Mutating a minibinder against 1,4-dihydroxy-2-naphthoyl-CoA hydrolase

The target is 1,4-dihydroxy-2-naphthoyl-CoA hydrolase from Pseudomonadota.

Target sequence: MEYEYRFQVRLHDTDHAGVVFFAHLFTHAHDAYEAFMASVGLGLGALIADGVRLPVAHADADYLLPLHHGEEVAVTLAIAELGRTSFTVAYEFRCDGELRARLRTVHVFLDTQSGRPADLPQDMRAQLGPFGLEDD

Starting binder sequence: SLRDFFDNILESFRAGDYEPLINKMSKEELASFLRQGGAEVPPGASKEELEELLEEFAADPEIFQRLDEIMSEGFDEVIAAWQ

Here is the predicted structure of the unmutated complex.
């Protein structure tokens, strides 16, 4: 399955020329990630309240084409990798079907006592699994 | 971490290695970035020309500082959103 999040580029996301500063795509990726996690029963507010930590251990991006003020962007979210202690979220940003950027974040599940990586809970793994990519 | 991702770009820029930053920007974004720093950028410049202009303009302390501020402030905003 794929999850889709939509937003419109706001003026304050952009520079003088109406082009989105590349770093701000991670802000929109967070919005997509939060919406996705809520949709699968892993809402970030509830996780935080339960003391669950999923820090971003790694991030990367390929910026292919610019985004401009006023464009409607479709963000497709998938689980690119579902590892033992971590999962990788892949984000594809499209305008009118044209791919503009790819972002990735690696999230690690931490044991609350040691602060070290621990196995993803089985229920979390089950909720994320349907959104997996077969060809990592 | 997300901070490590952005710090790599910013620390490289401060050390005079612009490739990590350039690789994150389209031609249009790089041109706009340079203009925001106070550089005069010709319309229609190629990405290669913009990279050369970045090297040239980064030697000017006022432009360098302004470019550094644009990046550091923008990166901090994004990092805060993920916290």
């Amino acid at each position: 399955m794929e999850y889709e999040y939509r937003f419109q580029v706001r003026l304050h996301d952009t520079d003088h020329a109406g082009v989105v500063f590349f770093a701000h795509l991670f802000t929109h990726a967070h919005d997509a990630y939060e919406a996705f996690m809520a949709s699968v029963g892993l809402g970030l507010g509830a996780l935080i309240a339960d003391g669950v930590r999923l820090p971003v251990a790694h991030a990367d991006a390929d910026y292919l084409l610019p985004l401009h003020h006023g464009e409607e962007v479709a963000v497709t979210l998938a689980i690119a990798e579902l590892g033992r202690t971590s999962f990788t979220v892949a984000y594809e940003f499209r305008c009118d079907g044209e791919l503009r950027a790819r972002l990735r974040t690696v999230h690690v599940f931490l044991d609350t006592q040691s602060g070290r990586p621990a196995d993803l809970p089985q229920d979390m793994r089950a909720q994320l699994g349907p959104f997996g990519l077969e060809d990592d | 971490s997300l901070r490590d991702f952005f710090d790599n770009i910013l620390e490289s820029f401060r050390a005079g290695d612009y490739e990590p930053l350039i690789n994150k920007m389209s031609k249009e974004e790089l041109a706009s970035f340079l203009r925001q720093g106070g550089a005069e950028v010709p319309p229609g410049a190629s990405k290669e020309e913009l990279e050369e202009l970045l090297e040239e303009f980064a030697a000017d302390p006022e432009i360098f500082q302004r470019l550094d501020e644009i990046m550091s402030e923008g990166f901090d905003e994004v990092i805060a959103a993920w916290q």

All structures and binding effects here are computed predictions, and experiments might tell a different story.

The starting binder serves as the reference for the first mutant, Ser1Tyr/Phe6Met/Glu29Trp. Ser1 makes a backbone hydrogen bond with target Ala57, and Phe6 rests on target Ala23 and Phe26. Glu29 lies against target Val19, Phe21 and Phe22 and hydrogen bonds to the Phe22 backbone. Predicted stability is about the same, so the reference stays. Trp29 reaches target Tyr63 through Pro66, and binder Lys24 and Ser26 form backbone hydrogen bonds with Tyr63. These gains may be offset by losses, including the hydrogen bond from binder Ser32 to target Asp15.

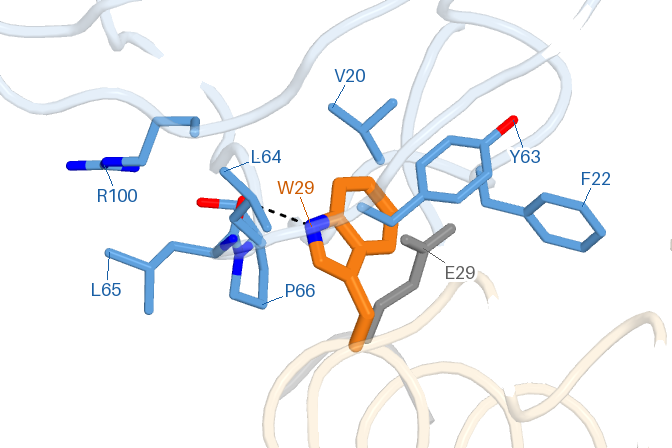
Glu29Trp near target Phe22 and Tyr63 through Pro66, with the old binder overlaid on the new pose, the old side chain gray, the new one orange and target residues blue. Only one of the repeated predictions is pictured each time, with dashes for its possible hydrogen bonds; only those that persist from model to model count as bonds in the text.

In Ile9Thr/Gly74Ala/Glu77Gln, Ile9 of helix 1 starts out against target Phe22. In helix 5, Gly74 grazes target Phe21 and His24, and Glu77 grazes His24. The mutations are predicted to stabilize the complex, and this mutant becomes the reference. Ala74 now sits on target Phe21, as does binder Phe33, while Thr9 and Gln77 hardly reach the target. The added methyl group plausibly helps cover the aromatic ring, though this mutant alone cannot assign the credit.

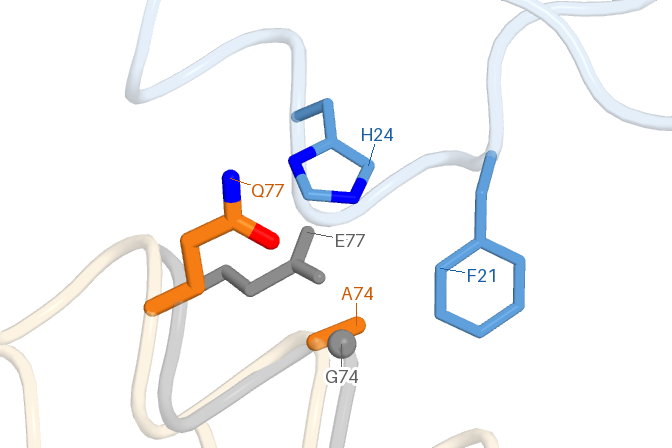
Gly74Ala and Glu77Gln beside target Phe21 and His24.

Phe33Tyr/Ala74Ser/Phe75Ala alters Phe33 and Ala74, both on target Phe21, and Phe75, which meets target Phe22 and Ala23. It is predicted to destabilize the complex greatly and is discarded. None of the new side chains holds a steady contact with the target. Adding hydroxyl groups and removing a ring probably spoils the nonpolar surface that receives the target's phenylalanines.

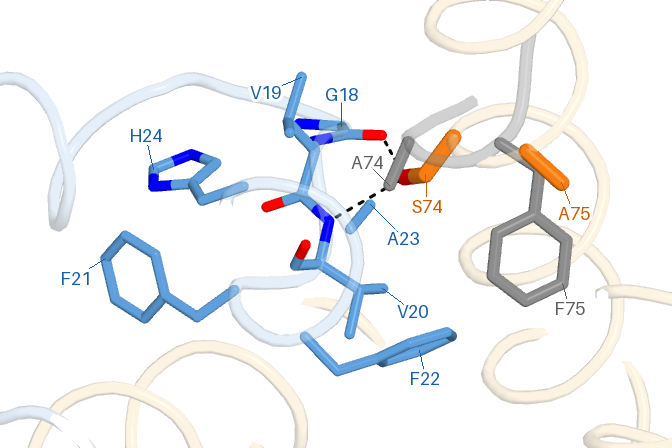
Ala74Ser and Phe75Ala with target Gly18 through His24.

Glu29Lys reverses a charge in helix 3, where the reference's glutamate touches target Val19 and hydrogen bonds to the backbone of target Phe22. Strong destabilization is predicted, and Glu29 stays. The lysine forms a salt bridge with target Asp15 and lies along Val19 and Phe21, but the hydrogen bond is gone. The new ion pair may not repay the cost of holding a positive charge beside nonpolar residues.

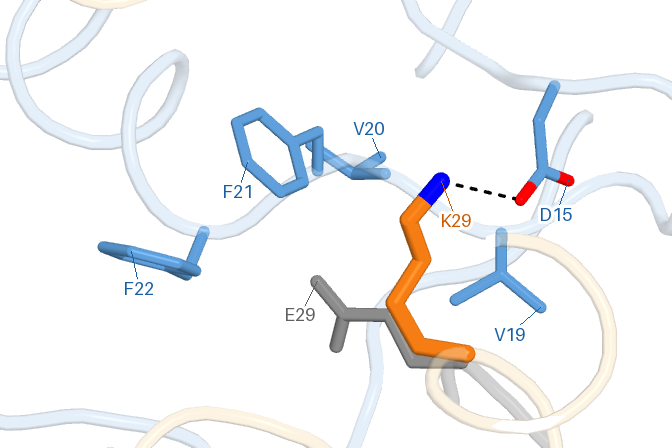
Glu29Lys with target Asp15 and Val19 through Phe22.

Glu29Val replaces the same glutamate, with its contacts to target Val19 and Phe22, by a small branched hydrocarbon. This mutation is predicted to stabilize the complex and joins the reference. Val29 settles against target Tyr63, Leu64, Leu65 and Pro66. Binder Lys24 and Ser26 make backbone hydrogen bonds with Tyr63, and Lys24 gains a salt bridge to target Asp60. A compact nonpolar group seems to suit this stretch and let the backbones pair. Tryptophan reaches the same stretch without a net gain, perhaps because of its bulk or its accompanying mutations.

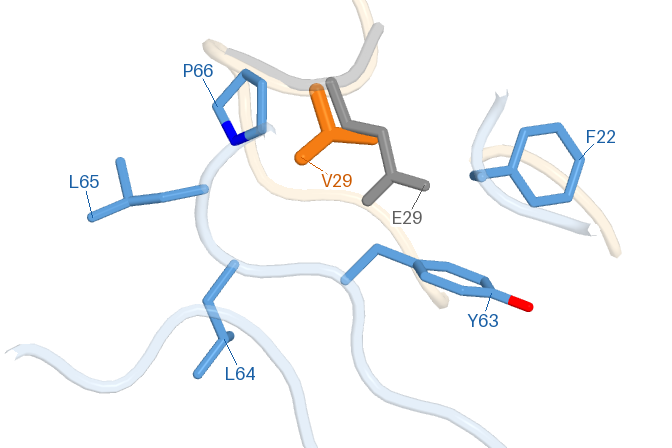
Glu29Val near target Phe22 and Tyr63 through Pro66, with the old binder overlaid on the new pose.

Next comes Phe5Ile/Leu21Tyr/Ala81Tyr. Phe5 contacts target Phe26, Ala59 and Asp60, Leu21 leans on target Phe22, and the Ala81 backbone hydrogen bonds to target His30. The complex is predicted to be much less stable, so the reference is unchanged. Ile5 retains only Ala59, and Tyr21 has no lasting contact. Tyr81 meets target Thr27, His30 and Asp31, hydrogen bonding to the aspartate, but this apparently cannot make up for the packing lost at the target's aromatic rings.

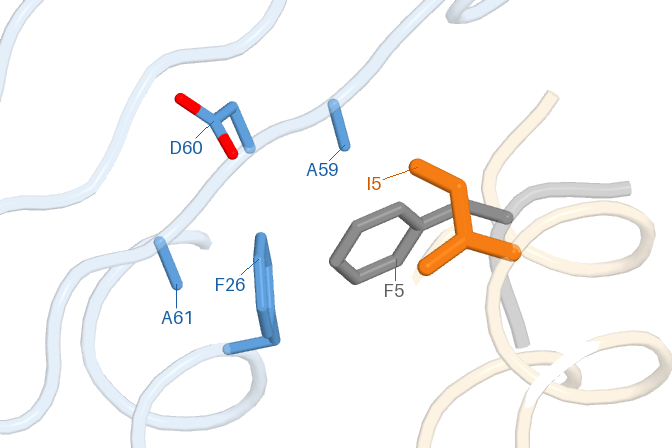
Phe5Ile with target Phe26 and Ala59 through Ala61.

Lys24Arg keeps the charge of a helix 2 residue that pairs with target Asp60 and both touches and hydrogen bonds to target Tyr63. The mutation is predicted to leave stability essentially unchanged, and lysine is retained. Arginine preserves those interactions, adding a salt bridge to target Asp62 and a hydrogen bond to the backbone of target Ala61. Extra polar contacts often yield little because they replace interactions with water, which may be the case here.

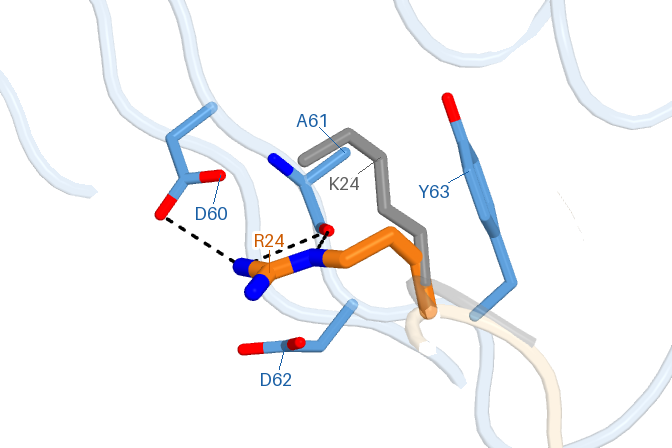
Lys24Arg beside target Asp60 through Tyr63.

Val29Ala trims the side chain that spans target Tyr63 through Pro66. It is predicted to destabilize the complex, so valine stays. Alanine reaches only Tyr63, which suggests that valine contributes through its own packing, beyond simply removing the glutamate's charge.

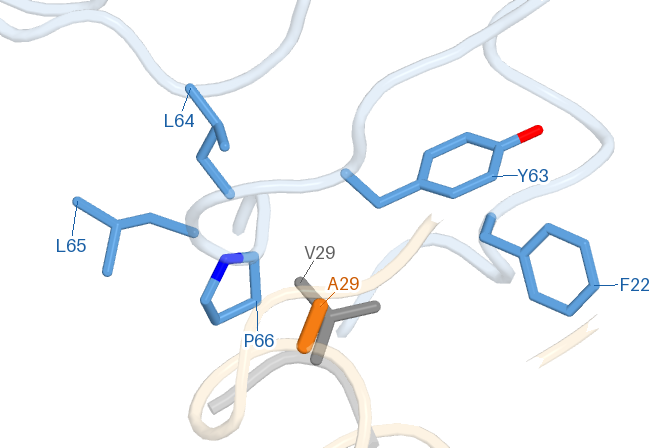
Val29Ala with target Phe22 and Tyr63 through Pro66.

Gln77Glu restores the starting residue at a position that now rests against target His24. Predicted stability hardly moves, and the reference keeps Gln77. Glutamate makes the same contact, so charge seems unimportant here. Reverting a single mutation is a useful way to dissect a combination, and this result suggests that Glu77Gln adds little to the earlier triple mutant.

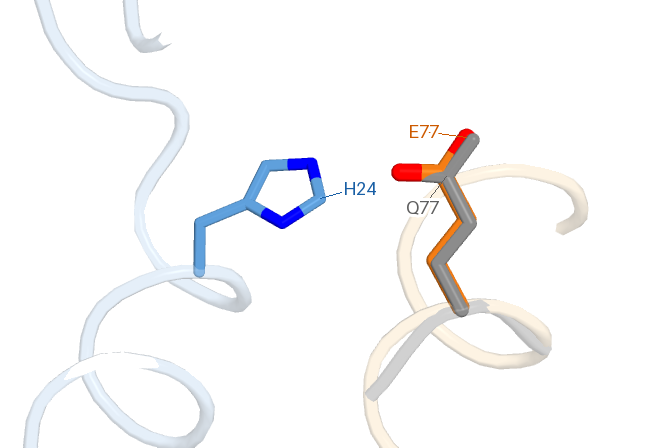
Gln77Glu next to target His24.

Lys24Tyr puts an aromatic ring in place of the lysine that engages target Asp60 and Tyr63. A large destabilization is predicted, and the mutant is dropped. Tyrosine keeps the backbone hydrogen bond with Tyr63 but loses the salt bridge and lies on target Phe22, which binder Leu21 no longer contacts. Since arginine is tolerated, the likely causes are the missing positive charge and a ring that disturbs neighboring packing.

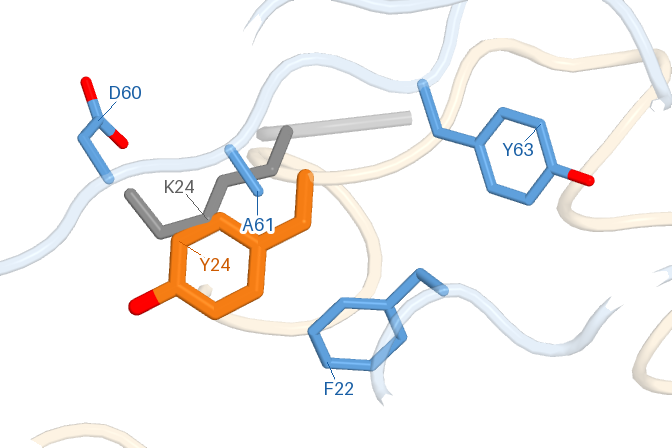
Lys24Tyr with target Phe22, Asp60, Ala61 and Tyr63.

Phe75Leu shrinks the helix 5 residue that sits against target Phe22 and Ala23. This is predicted to destabilize the complex severely, so Phe75 remains. Leucine only brushes Ala23, and binder Val78 loses touch with target His24. Hydrophobicity alone appears insufficient, and the position probably needs the reach and flat face of the ring.

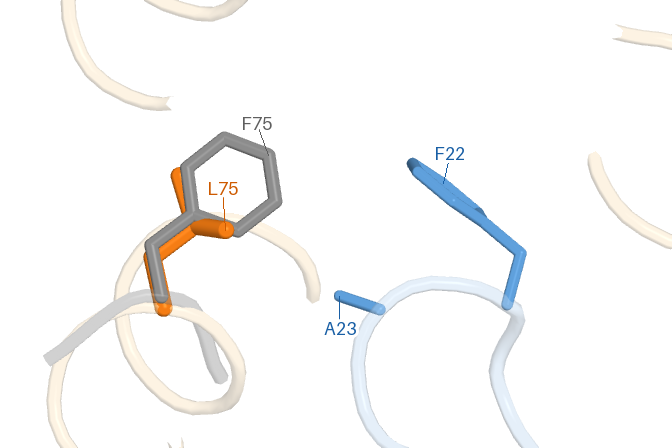
Phe75Leu beside target Phe22 and Ala23.

Leu2Tyr enlarges a helix 1 residue in contact with target Phe26 and Val56. The prediction is a far less stable complex, and the reference keeps leucine. Tyrosine holds both contacts, adds target Ala59 and forms a backbone hydrogen bond with Val56, while binder Val29 loses target Leu64. These contacts do not explain so large a penalty.

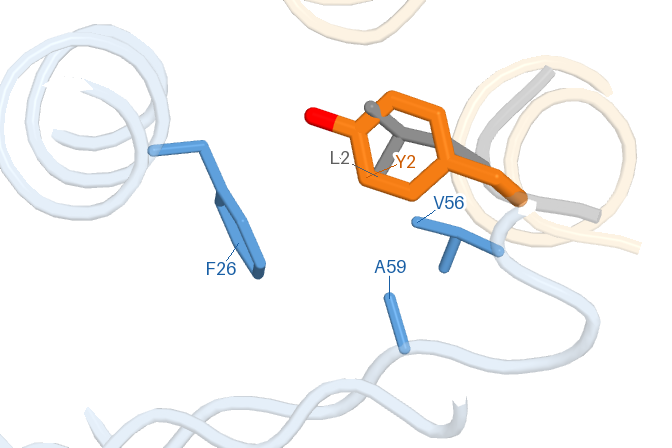
Leu2Tyr with target Phe26, Val56 and Ala59.

Thr9Ile returns to the starting residue where threonine has no consistent contact with the target. The reversion is predicted to stabilize the complex and is carried into the reference. Ile9 only skims target Phe22, so the contacts offer little explanation, although isoleucine may better support the binder's own helix and core. With Thr9 unfavorable and Gln77 about neutral, Gly74Ala is the likeliest source of their joint gain, though it is never tested alone.

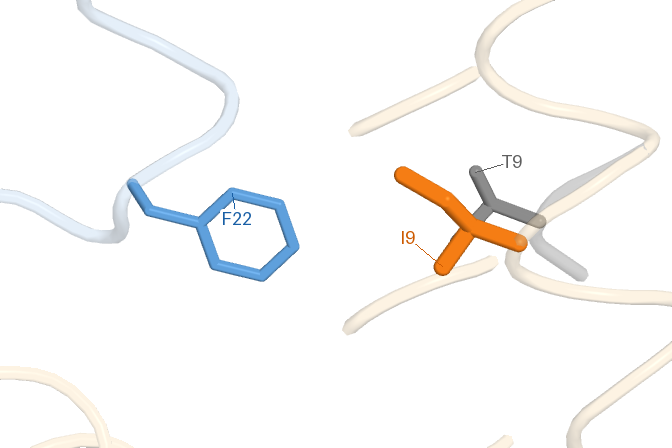
Thr9Ile near target Phe22.

Lys24Val/Ser32Arg/Ala81Arg replaces the lysine at target Asp60 and Tyr63 along with two peripheral residues. Ser32 just reaches target Val19 and Pro66, and Ala81 lightly touches target His30. Together the mutations are predicted to destabilize the complex greatly, and none is kept. Arg32 lies on Val19 and Pro66, and Arg81 forms a salt bridge with target Asp31. Val24, however, gives up Asp60 and meets target Phe22, while binder Leu21 loses that ring. The resemblance to Lys24Tyr points to position 24, without clearing the arginines.

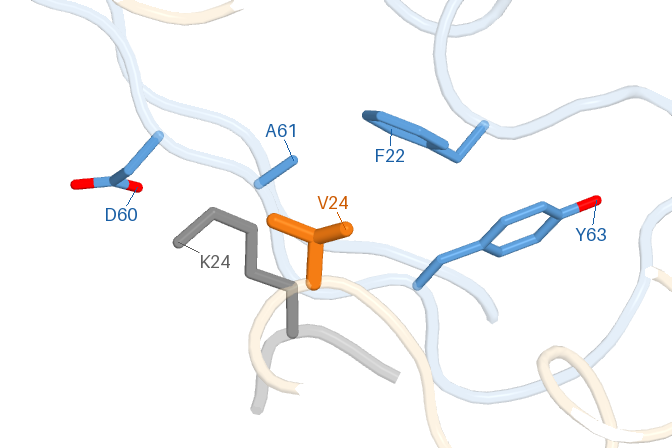
Lys24Val with target Phe22, Asp60, Ala61 and Tyr63.

Val78Thr swaps a methyl group for a hydroxyl in a helix 5 residue nestled among target Ala23, His24 and Phe26. Predicted stability falls, so valine is retained. Threonine hydrogen bonds to the Ala23 backbone and still contacts Phe26, but both it and binder Gln77 lose His24. Nonpolar packing seems to be worth more here than the added hydrogen bond.

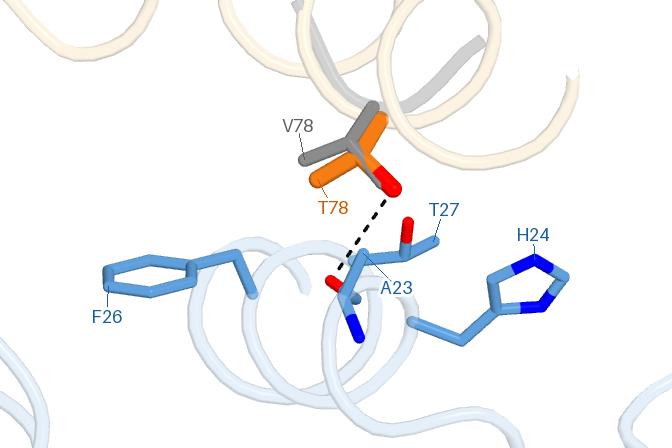
Val78Thr among target Ala23, His24, Phe26 and Thr27.

Ile70Pro/Phe75Ile/Gln77Asn changes helix 5, where Ile70 contacts target Phe21, Phe75 contacts target Phe22 and Ala23, and Gln77 contacts target His24. This mutant is predicted to destabilize the complex strongly, and the reference stands. Pro70 still touches Phe21, but Ile75 scarcely reaches Ala23, and binder Asn77 and Val78 both lack the His24 contact. Losing the ring at position 75 could be enough, as Phe75Leu suggests, and proline may also strain the helix.

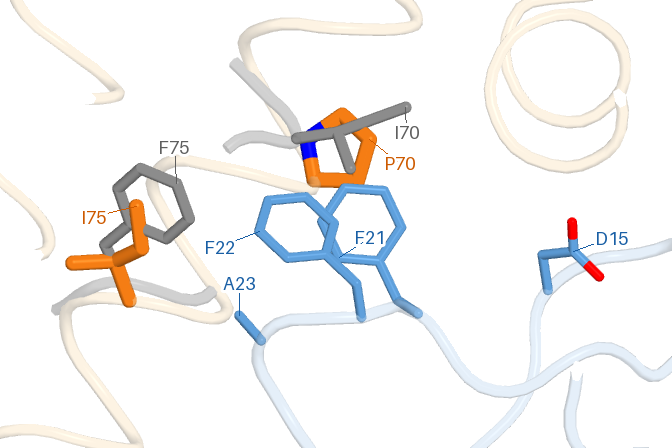
Phe75Ile and Ile70Pro with target Asp15 and Phe21 through Ala23.

The best design overall is the reference left by Thr9Ile. It differs from the start by Glu29Val/Gly74Ala/Glu77Gln and is predicted to form a far more stable complex, with a confidently modelled interface.

Final binder sequence: SLRDFFDNILESFRAGDYEPLINKMSKEVLASFLRQGGAEVPPGASKEELEELLEEFAADPEIFQRLDEIMSEAFDQVIAAWQ

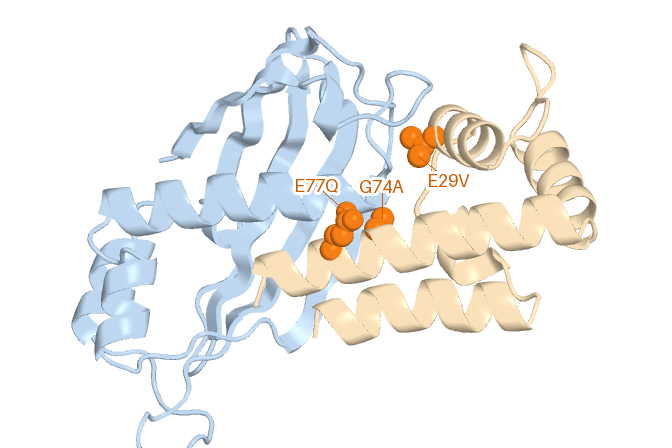
The final complex, with the target pale blue, the binder pale orange and the side chains from Glu29Val/Gly74Ala/Glu77Gln as orange spheres.

The predictions favor a binder that surrounds target Phe21, Phe22 and Phe26 with closely fitting nonpolar side chains. Binder Phe33, Ile70, Met71 and a small Ala74 cover Phe21. Binder Leu21, Met25 and an aromatic Phe75 meet Phe22, while binder Leu2, Phe5, Phe6 and Val78 cover Phe26. Binder Trp82, which is never mutated, lies among target Phe26, His30, Tyr33, His107 and their neighbors.

Along target Asp60 through Pro66, the predictions favor valine at binder position 29, backbone hydrogen bonds to target Tyr63, and lysine or arginine at binder position 24 to pair with target Asp60. Binder position 77 accepts glutamine or glutamate, and position 9 does better with isoleucine than threonine. The binder changes they argue against are a charge or alanine at 29, an uncharged residue at 24, an aliphatic residue at 75, tyrosine at 2 and a hydroxyl at 78. Throughout, a new salt bridge or hydrogen bond is not in itself enough to raise predicted stability, especially when existing packing is lost.